The target is a DUF1492 domain-containing protein from Fusobacterium.

Target sequence: MNIIEFLKKGCRLKLEMESKKEVLDEVKANLDGLQAIKLSEKVQGGQIPSDANMVNRLSRVMEMEKELAELFDVQIELSRNIDKIKDYKEKSVLRYRYILDLSWKQIADKTGYSLPQVYNYHKSGLTKLKKIVNYSKIE

Starting minibinder sequence: SEKEKLARKLFELASKLDEEEAERALRKFVEVFKDDPDLDEDELDNLEISFFNALDIAMEARTPEEAEDFVEYVLKNFTEKQIRKMVKILQ

Backbone model:
């Protein structure tokens, strides 16, 4: 995977991770509520709630958690590679852009750099990041 | 100047791209420039990064000032010949 594909994957994954986490949290809350209702209904000789529907719902939750964990692994790898850049300015711009998903103006505001300076640090940072990623693949 | 006119044309085209169109443009860019006899492998890599950055800037630009920032970036990072090829890629 070349560096541009890796970076584009990371950027798209942040939005996907946030939306998927929100859905997962809602599904988990609904399952917790269903368990509480079934426990209160099981006052007298109630049925055991282990039917195929409950198994299917838990299976989907586990699948969603696995997909989310895989997305986090991509972000962790990207962050580790960015951290290998020695130049603080380049490293900061790349973190803001690709880990925190900030706009160019937000990066300029946070760093105090002009937009042209942000673009320059971004470009030189990407050049170094590409070499770092390629070196890791060789080893 | 002609280079500046091309850079403004590039902005006009690039600012309208969505993510899928930008991905296709990046692949076409590699195909167009990989056989350029004036570019070695490192220069091609740097040019690809510069083009990725240009598309990213253009697609996010919202104001005339941001459009001028794009034009200045393009004039600094590409030759007129390269800008002409990039415009053709986006057309």
């Amino acid at each position: 995977m070349n560096i541009i594909e890796f970076l584009k994957k990371g950027c798209r994954l942040k939005l996907e991770m946030e939306s998927k986490k929100e859905v997962l949290d809602e599904v988990k809350a609904n399952l917790d509520g269903l368990q509480a209702i079934k426990l209160s209904e099981k006052v007298q000789g109630g049925q055991i709630p282990s039917d195929a529907n409950m198994v299917n719902r838990l299976s989907r939750v586990m699948e969603m958690e696995k997909e989310l964990a895989e997305l986090f692994d991509v972000q962790i790898e990207l962050s580790r590679n960015i951290d290998k850049i020695k130049d603080y300015k380049e490293k900061s711009v790349l973190r803001y852009r690709y880990i925190l998903d900030l706009s160019w103006k937000q990066i300029a505001d946070k760093t105090g750099y002009s937009l042209p300076q942000v673009y320059n640090y971004h470009k030189s940072g990407l050049t170094k990041l590409k070499k770092i990623v390629n070196y890791s693949k060789i080893e | 100047s002609e280079k500046e006119k091309l850079a403004r044309k590039l902005f006009e085209l690039a600012s309208k791209l969505d993510e899928e169109e930008a991905e296709r443009a990046l692949r076409k860019f590699v195909e167009v420039f990989k056989d350029d006899p004036d570019l070695d492998e490192d220069e091609l890599d740097n040019l690809e990064i510069s083009f990725f950055n240009a598309l990213d800037i253009a697609m996010e630009a919202r104001t005339p000032e941001e459009a001028e920032d794009f034009v200045e970036y393009v004039l600094k990072n590409f030759t007129e010949k390269q800008i002409r090829k990039m415009v053709k890629i986006l057309q």

All structures and binding outcomes here are computed predictions, and none comes from an experiment.

Problem: How does D56E, which lengthens an acidic side chain in binder helix 3, compare with the starting design?

Solution: The mutant is superior by the score and becomes the incumbent, the design on which further swaps are made. Asp56 forms a salt bridge with target Arg97 and rests against Trp104. Glu56 keeps both contacts, adding a salt bridge to target Lys8 and a backbone hydrogen bond with Trp104. The extra methylene probably puts the carboxylate within reach of both positive charges.

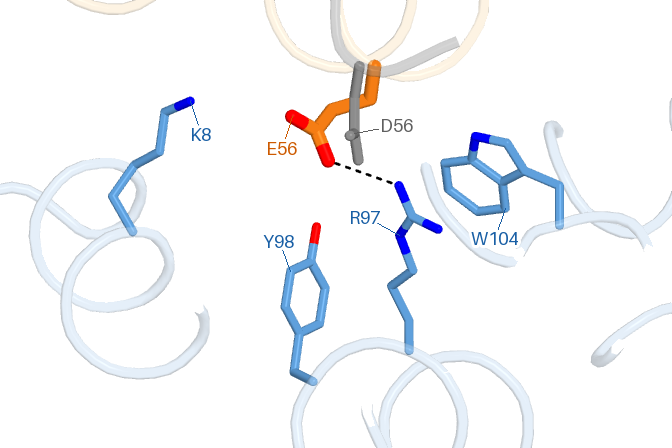
D56E is shown with the old side chain in gray, the new one in orange, and target Lys8, Arg97, Tyr98 and Trp104 in blue. Only one of the repeated predictions is pictured each time, with dashes for its possible hydrogen bonds; the description keeps to bonds found in a majority of the models.

Problem: What does N46H, in binder helix 3, do?

Solution: It is inferior by the score, so Asn46 stays. The asparagine only brushes target Lys123 and Thr127, and histidine brushes Lys123 alone. Such faint contacts do not explain the decline.

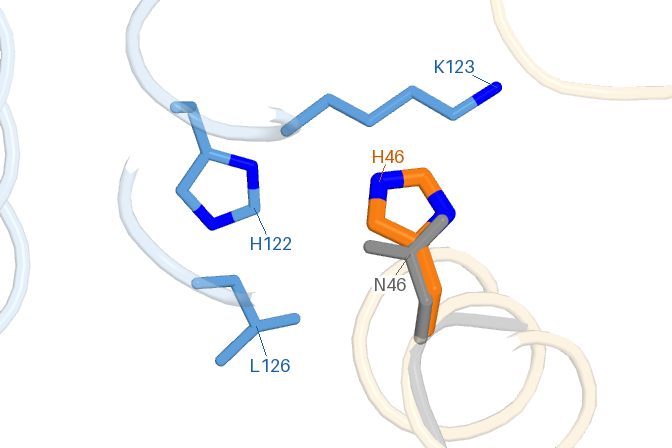
N46H is shown near target His122, Lys123 and Leu126, with the old binder overlaid on the new pose.

Problem: S50Q puts a longer polar side chain in binder helix 3. How does it fare?

Solution: By the score this mutant is inferior, and it is dropped. Ser50 hydrogen-bonds to target Lys123, whereas Gln50 hardly meets it. Glutamine can also accept hydrogen bonds, but the short serine seems to place its oxygen better.

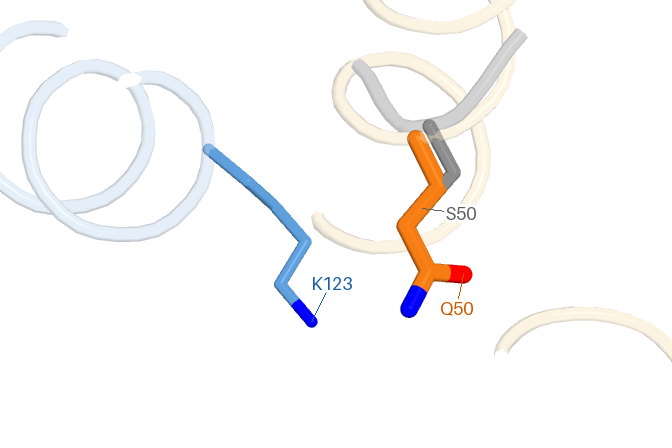
S50Q is shown beside target Lys123.

Problem: What follows from D69H in binder helix 4?

Solution: The mutant is about level with the incumbent, which stays. Asp69 lies against target Pro116, and His69 extends that contact to Leu115. Covering more of this nonpolar patch with a polar ring brings no evident gain.

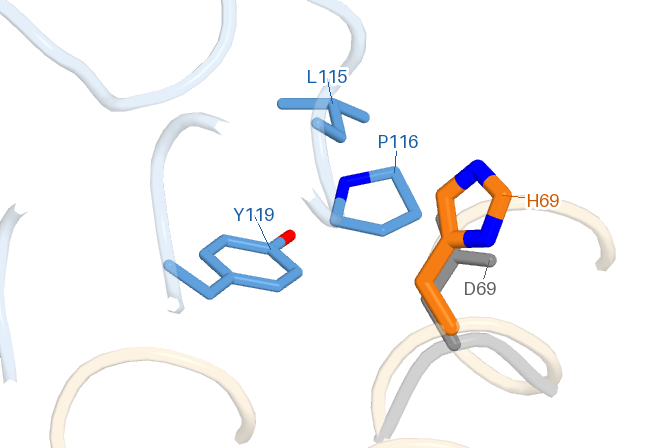
D69H is shown with target Leu115, Pro116 and Tyr119.

Problem: How does the binder respond to D45S, I57V and E60Y in helix 3, together with K76R in helix 4?

Solution: The combination is inferior by the score and is set aside. Glu60 pairs with target Arg97, lies against Ser103 and Trp104, and hydrogen-bonds to the Trp104 backbone, while Tyr60 only skims Arg97 and Trp104. Ser45 offers target Lys130 a hydrogen bond in place of a salt bridge. Val57 still meets target Tyr119, and Arg76, like the lysine, scarcely reaches target Asn120. The lost charge pairs are a plausible cause, though no swap is isolated.

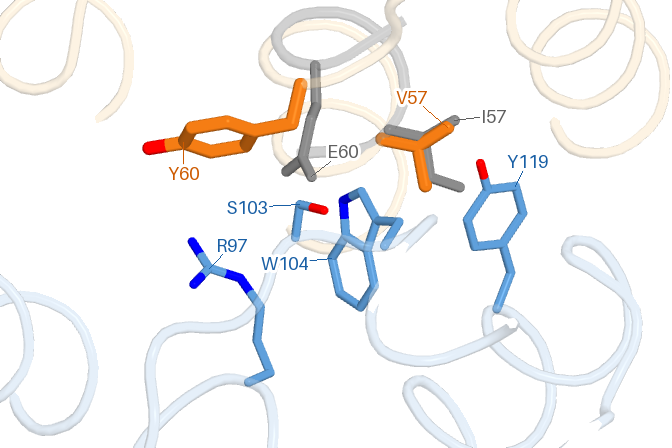
E60Y and I57V are shown with target Arg97, Ser103, Trp104 and Tyr119.

Problem: What is the effect of F52I and N53L in binder helix 3, with E66S and D69N in helix 4?

Solution: The score rates this mutant inferior, and the incumbent stands. Phe52 touches target Ile4, Lys8 and Leu126, but the smaller Ile52 keeps only Ile4. Leu53 lies against target Trp104, Tyr119 and His122, yet cannot make asparagine's hydrogen bonds to His122 and the Tyr119 backbone. Ser66 loses a faint contact with target Leu115, and Asn69 leaves target Pro116, only grazing Leu115 and Tyr119. Binder Glu23, Glu56 and Glu60 also lose contacts, so the cost may be widely shared.

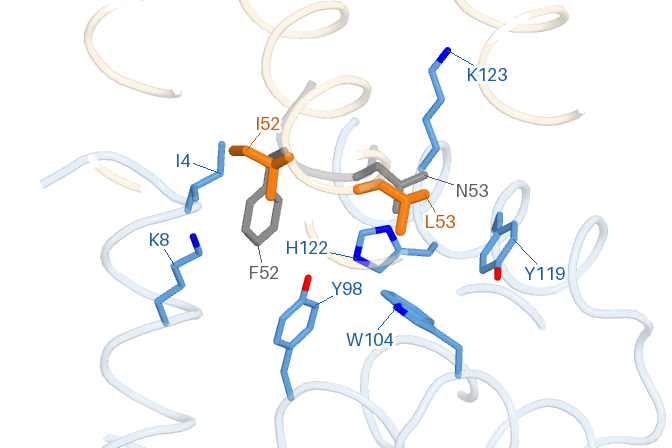
F52I and N53L are shown among target Ile4, Lys8, Trp104, Tyr119 and His122.

Problem: E66R reverses a charge in binder helix 4. What happens?

Solution: It proves inferior by the score and is not kept. Glu66 lightly touches target Leu115, and Arg66 has no lasting partner on the target. Elsewhere, binder Phe52 loses target Lys8, and binder Glu56 loses its backbone hydrogen bond with target Trp104, suggesting an indirect effect on how the binder sits.

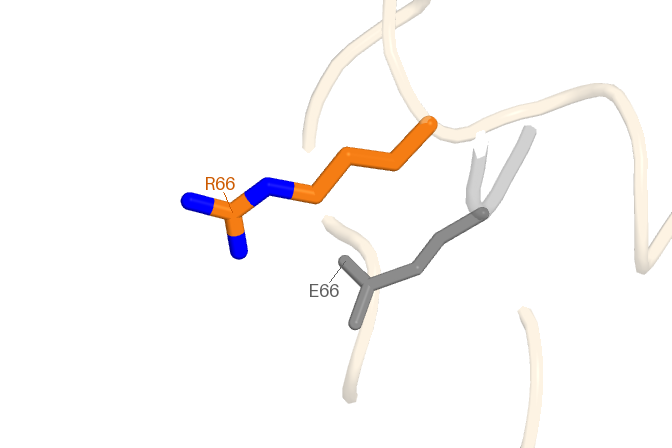
E66R is shown with the old binder overlaid on the new pose and no target residue near enough to draw.

Problem: How does D69S, in binder helix 4, compare with the incumbent?

Solution: The two are roughly equal by the score, so Asp69 remains. Serine touches target Tyr119 instead of Pro116, while binder Ile57 gains contact with target Trp104. As with histidine, the acid here appears replaceable.

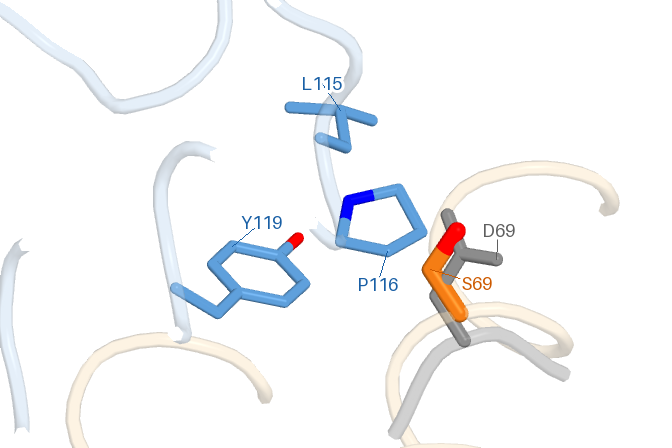
D69S is shown with target Leu115, Pro116 and Tyr119.

Problem: What comes of placing an aromatic ring in binder helix 3 through E56F?

Solution: The result is inferior by the score, and Glu56 is retained. Phe56 only grazes target Arg97 and Trp104, giving up the salt bridges to Lys8 and Arg97 and the backbone hydrogen bond with Trp104. Binder Glu23 and Glu60 also lose contacts with target Arg12 and Ser103, respectively. A nonpolar ring seems poorly matched to a site flanked by positive charges.

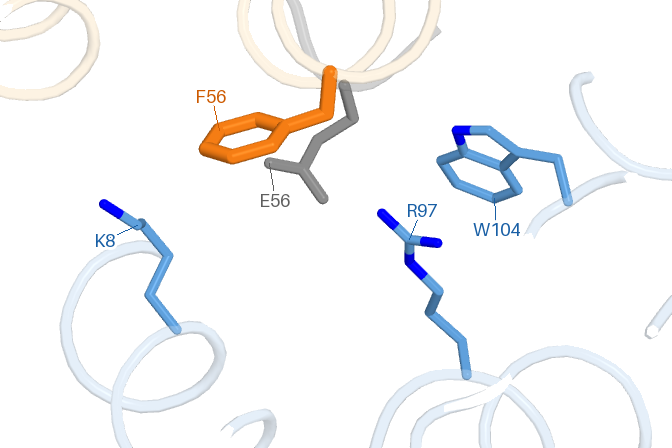
E56F is shown with target Lys8, Arg97 and Trp104.

Problem: What comes of placing that ring earlier in helix 3, through I49F?

Solution: The result is superior by the score, and Phe49 joins Glu56 in the incumbent. Ile49 contacts only target Leu126, whereas Phe49 also reaches Ile3, Ile4, Lys123 and Thr127. The larger ring probably covers a mostly nonpolar surface that isoleucine cannot span. Binder Asn46 now settles against target Lys123, and binder Glu60 gains a hydrogen bond to target Trp104 as Glu56 loses its own.

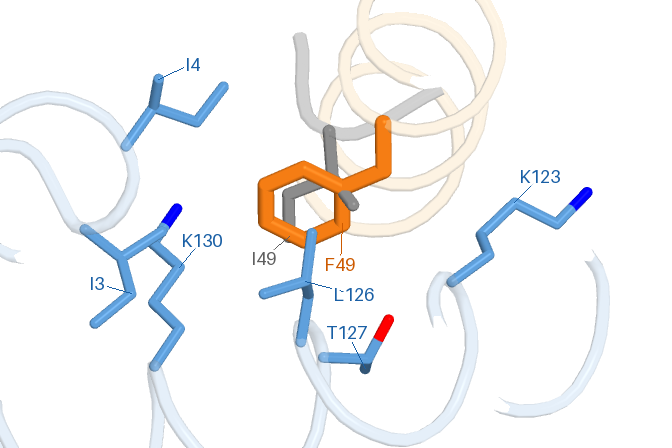
I49F is shown among target Ile3, Ile4, Lys123, Leu126, Thr127 and Lys130.

Problem: How do E48K and F49H in binder helix 3 fare alongside D69S and K76P in helix 4?

Solution: This mutant is far inferior by the score and is discarded. His49 keeps target Ile3 and Ile4 and adds Lys130, but loses Lys123, Leu126 and Thr127. Lys48 still touches target Ile4, while binder Glu56 loses its salt bridge to target Lys8. Ser69 gains contact around target Pro116, and position 76 has no stable target contact before or after. A more polar ring, a positive charge facing a basic surface and a helix-straining proline could each contribute.

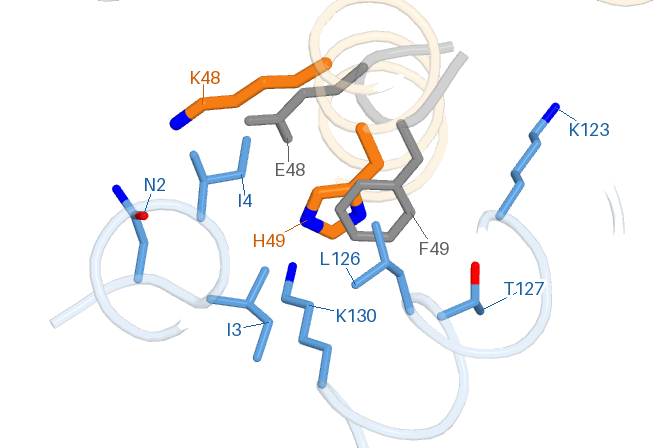
F49H and E48K are shown with target Ile3, Ile4, Lys123, Leu126, Thr127 and Lys130.

Problem: N77L exchanges an amide for a hydrocarbon in binder helix 4. What is the outcome?

Solution: By the score it is far inferior, so Asn77 stays. Either side chain only skims target Lys123, leaving the large drop unexplained locally. Farther away, binder Glu19 and Glu23 lose salt bridges to target Lys8 and Arg12, binder Glu48 gains one to Lys8, and binder Leu26 moves from target Ile4 to Lys8. A shifted pose may be responsible.

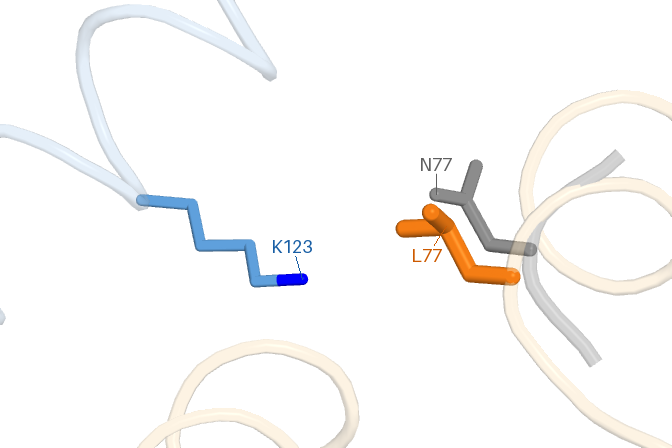
N77L is shown beside target Lys123.

Problem: What happens when binder helix 3 takes E48V, F52M, E56G and I57M together?

Solution: The mutant is greatly inferior by the score and goes no further. It cannot be placed reliably on the target, so its contacts are unknown. The replaced residues engage target Ile4, Lys8, Arg97, Trp104, Tyr119, His122 and Leu126. Glycine cannot supply the salt bridges of Glu56 and may loosen the helix, but its share of the loss cannot be separated.

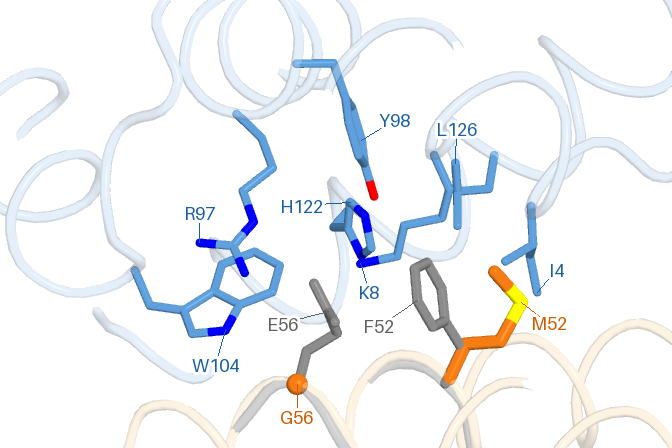
F52M and E56G are overlaid on the earlier design's pose, near target Ile4, Lys8, Arg97, Trp104, His122 and Leu126.

Problem: And what of F49V, N53H and I57K in binder helix 3, combined with N77L in helix 4?

Solution: Far inferior by the score, this mutant leaves the incumbent in place. Its modelled position is too uncertain to read contacts from. The swaps remove the broad Phe49 ring, the Asn53 amide that bonds to target Tyr119 and His122, and the Ile57 side chain resting on Tyr119. N77L is already very costly alone, so the other swaps cannot be judged individually.

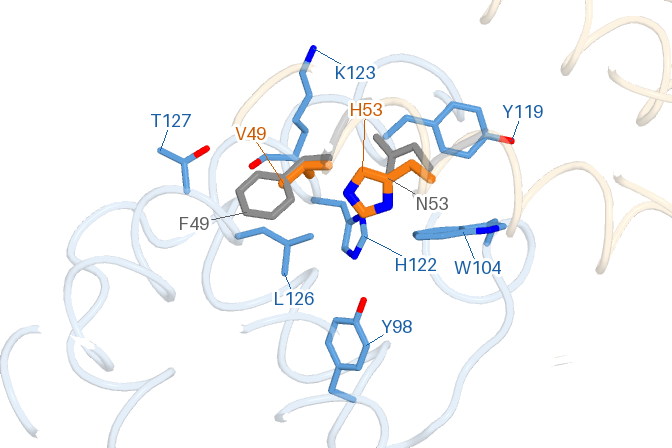
F49V and N53H are overlaid on the earlier design's pose, near target Tyr119, His122, Lys123, Leu126 and Thr127.

Problem: How does the binder fare with A22Y and E23D in helix 2, N53T in helix 3 and D69L in helix 4?

Solution: The score rates it superior, and all four swaps enter the incumbent. Tyr22 leans on target Lys8, where alanine has no lasting contact, and Asp23 pairs with Lys8 in place of the glutamate's partner, Arg12. Thr53 gives up the hydrogen bond to the target Tyr119 backbone, keeps the one to His122, and nestles against both residues. Leu69 turns a glancing contact into packing against target Leu115 and Pro116, a plausible nonpolar match.

Binder Glu56 also regains its backbone hydrogen bond with target Trp104, and target Lys123 now lies against binder Ser50 instead of Asn46 and Phe49. The gain belongs to the set, since none of these swaps is tested alone.

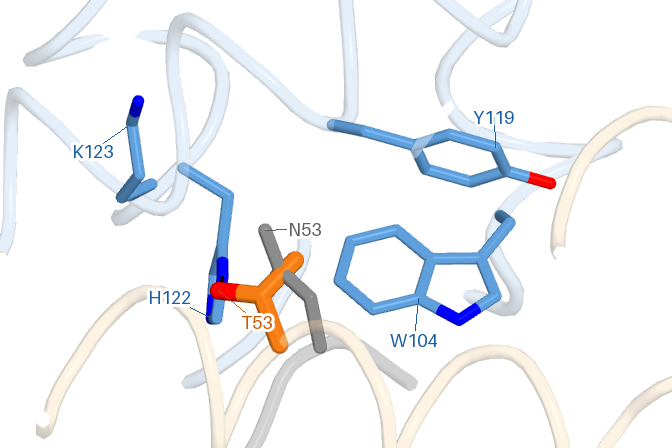
N53T is shown with target Trp104, Tyr119, His122 and Lys123.

Problem: D42E lengthens an acidic side chain in binder helix 3. How does it compare?

Solution: The score is essentially unchanged, and Asp42 stays. Glu42 forms a salt bridge with target Lys131, which aspartate scarcely reaches. The new pairing may only just repay the cost of taking flexible, charged groups away from water.

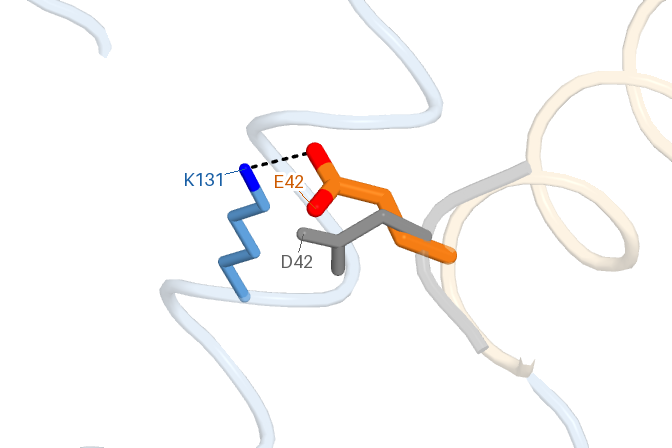
D42E is shown beside target Lys131.

Problem: What does N77G, which removes a side chain from binder helix 4, do?

Solution: It roughly ties with the incumbent and is not adopted. In this background Asn77 hydrogen-bonds to target Lys123, while Gly77 makes no persistent contact. That bond therefore seems dispensable, and the earlier N77L penalty may reflect leucine's presence more than the amide's absence, although the backgrounds differ.

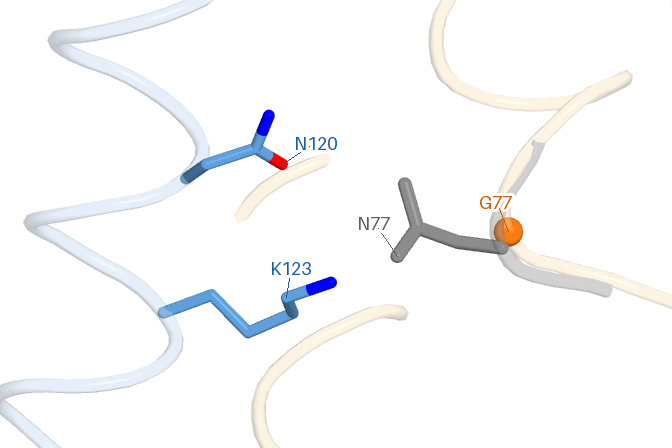
N77G is shown with target Asn120 and Lys123.

The best design overall carries A22Y, E23D, I49F, N53T, D56E and D69L. It is far superior to the start by the score, and its interface is predicted with confidence.

Final sequence: SEKEKLARKLFELASKLDEEEYDRALRKFVEVFKDDPDLDEDELDNLEFSFFTALEIAMEARTPEEAELFVEYVLKNFTEKQIRKMVKILQ

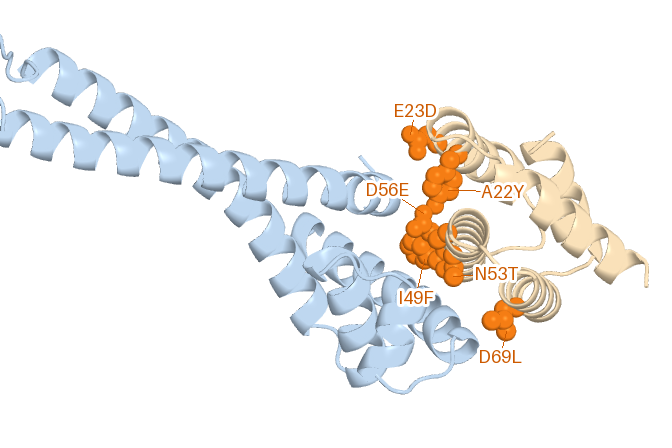
The final complex is shown with the target in pale blue, the binder in pale orange, and side chains that differ from the start as orange spheres.

Against this target, the predictions favor a binder whose helix 3 combines aromatic packing with well-placed acids. Single swaps support phenylalanine at 49, spanning target Ile3, Ile4 and Leu126; glutamate at 56, beside target Arg97 and Trp104; and serine over glutamine at 50, next to target Lys123. Contacts and combined swaps give less direct support to an aromatic Phe52, to Thr53 hydrogen-bonding with target His122, to a nonpolar Ile57 on target Tyr119, and to the acids Asp45 and Glu60 facing target Lys130 and Arg97. On the flanking helices, the favored set places Tyr22 and Asp23 at target Lys8 and Leu69 on target Leu115 and Pro116.

The predictions disfavor phenylalanine at binder position 56, as well as histidine at 46, arginine at 66 and leucine at 77, even though those last three hardly meet the target. They are indifferent to an added salt bridge at 42, so a new contact alone is no assurance of better predicted binding.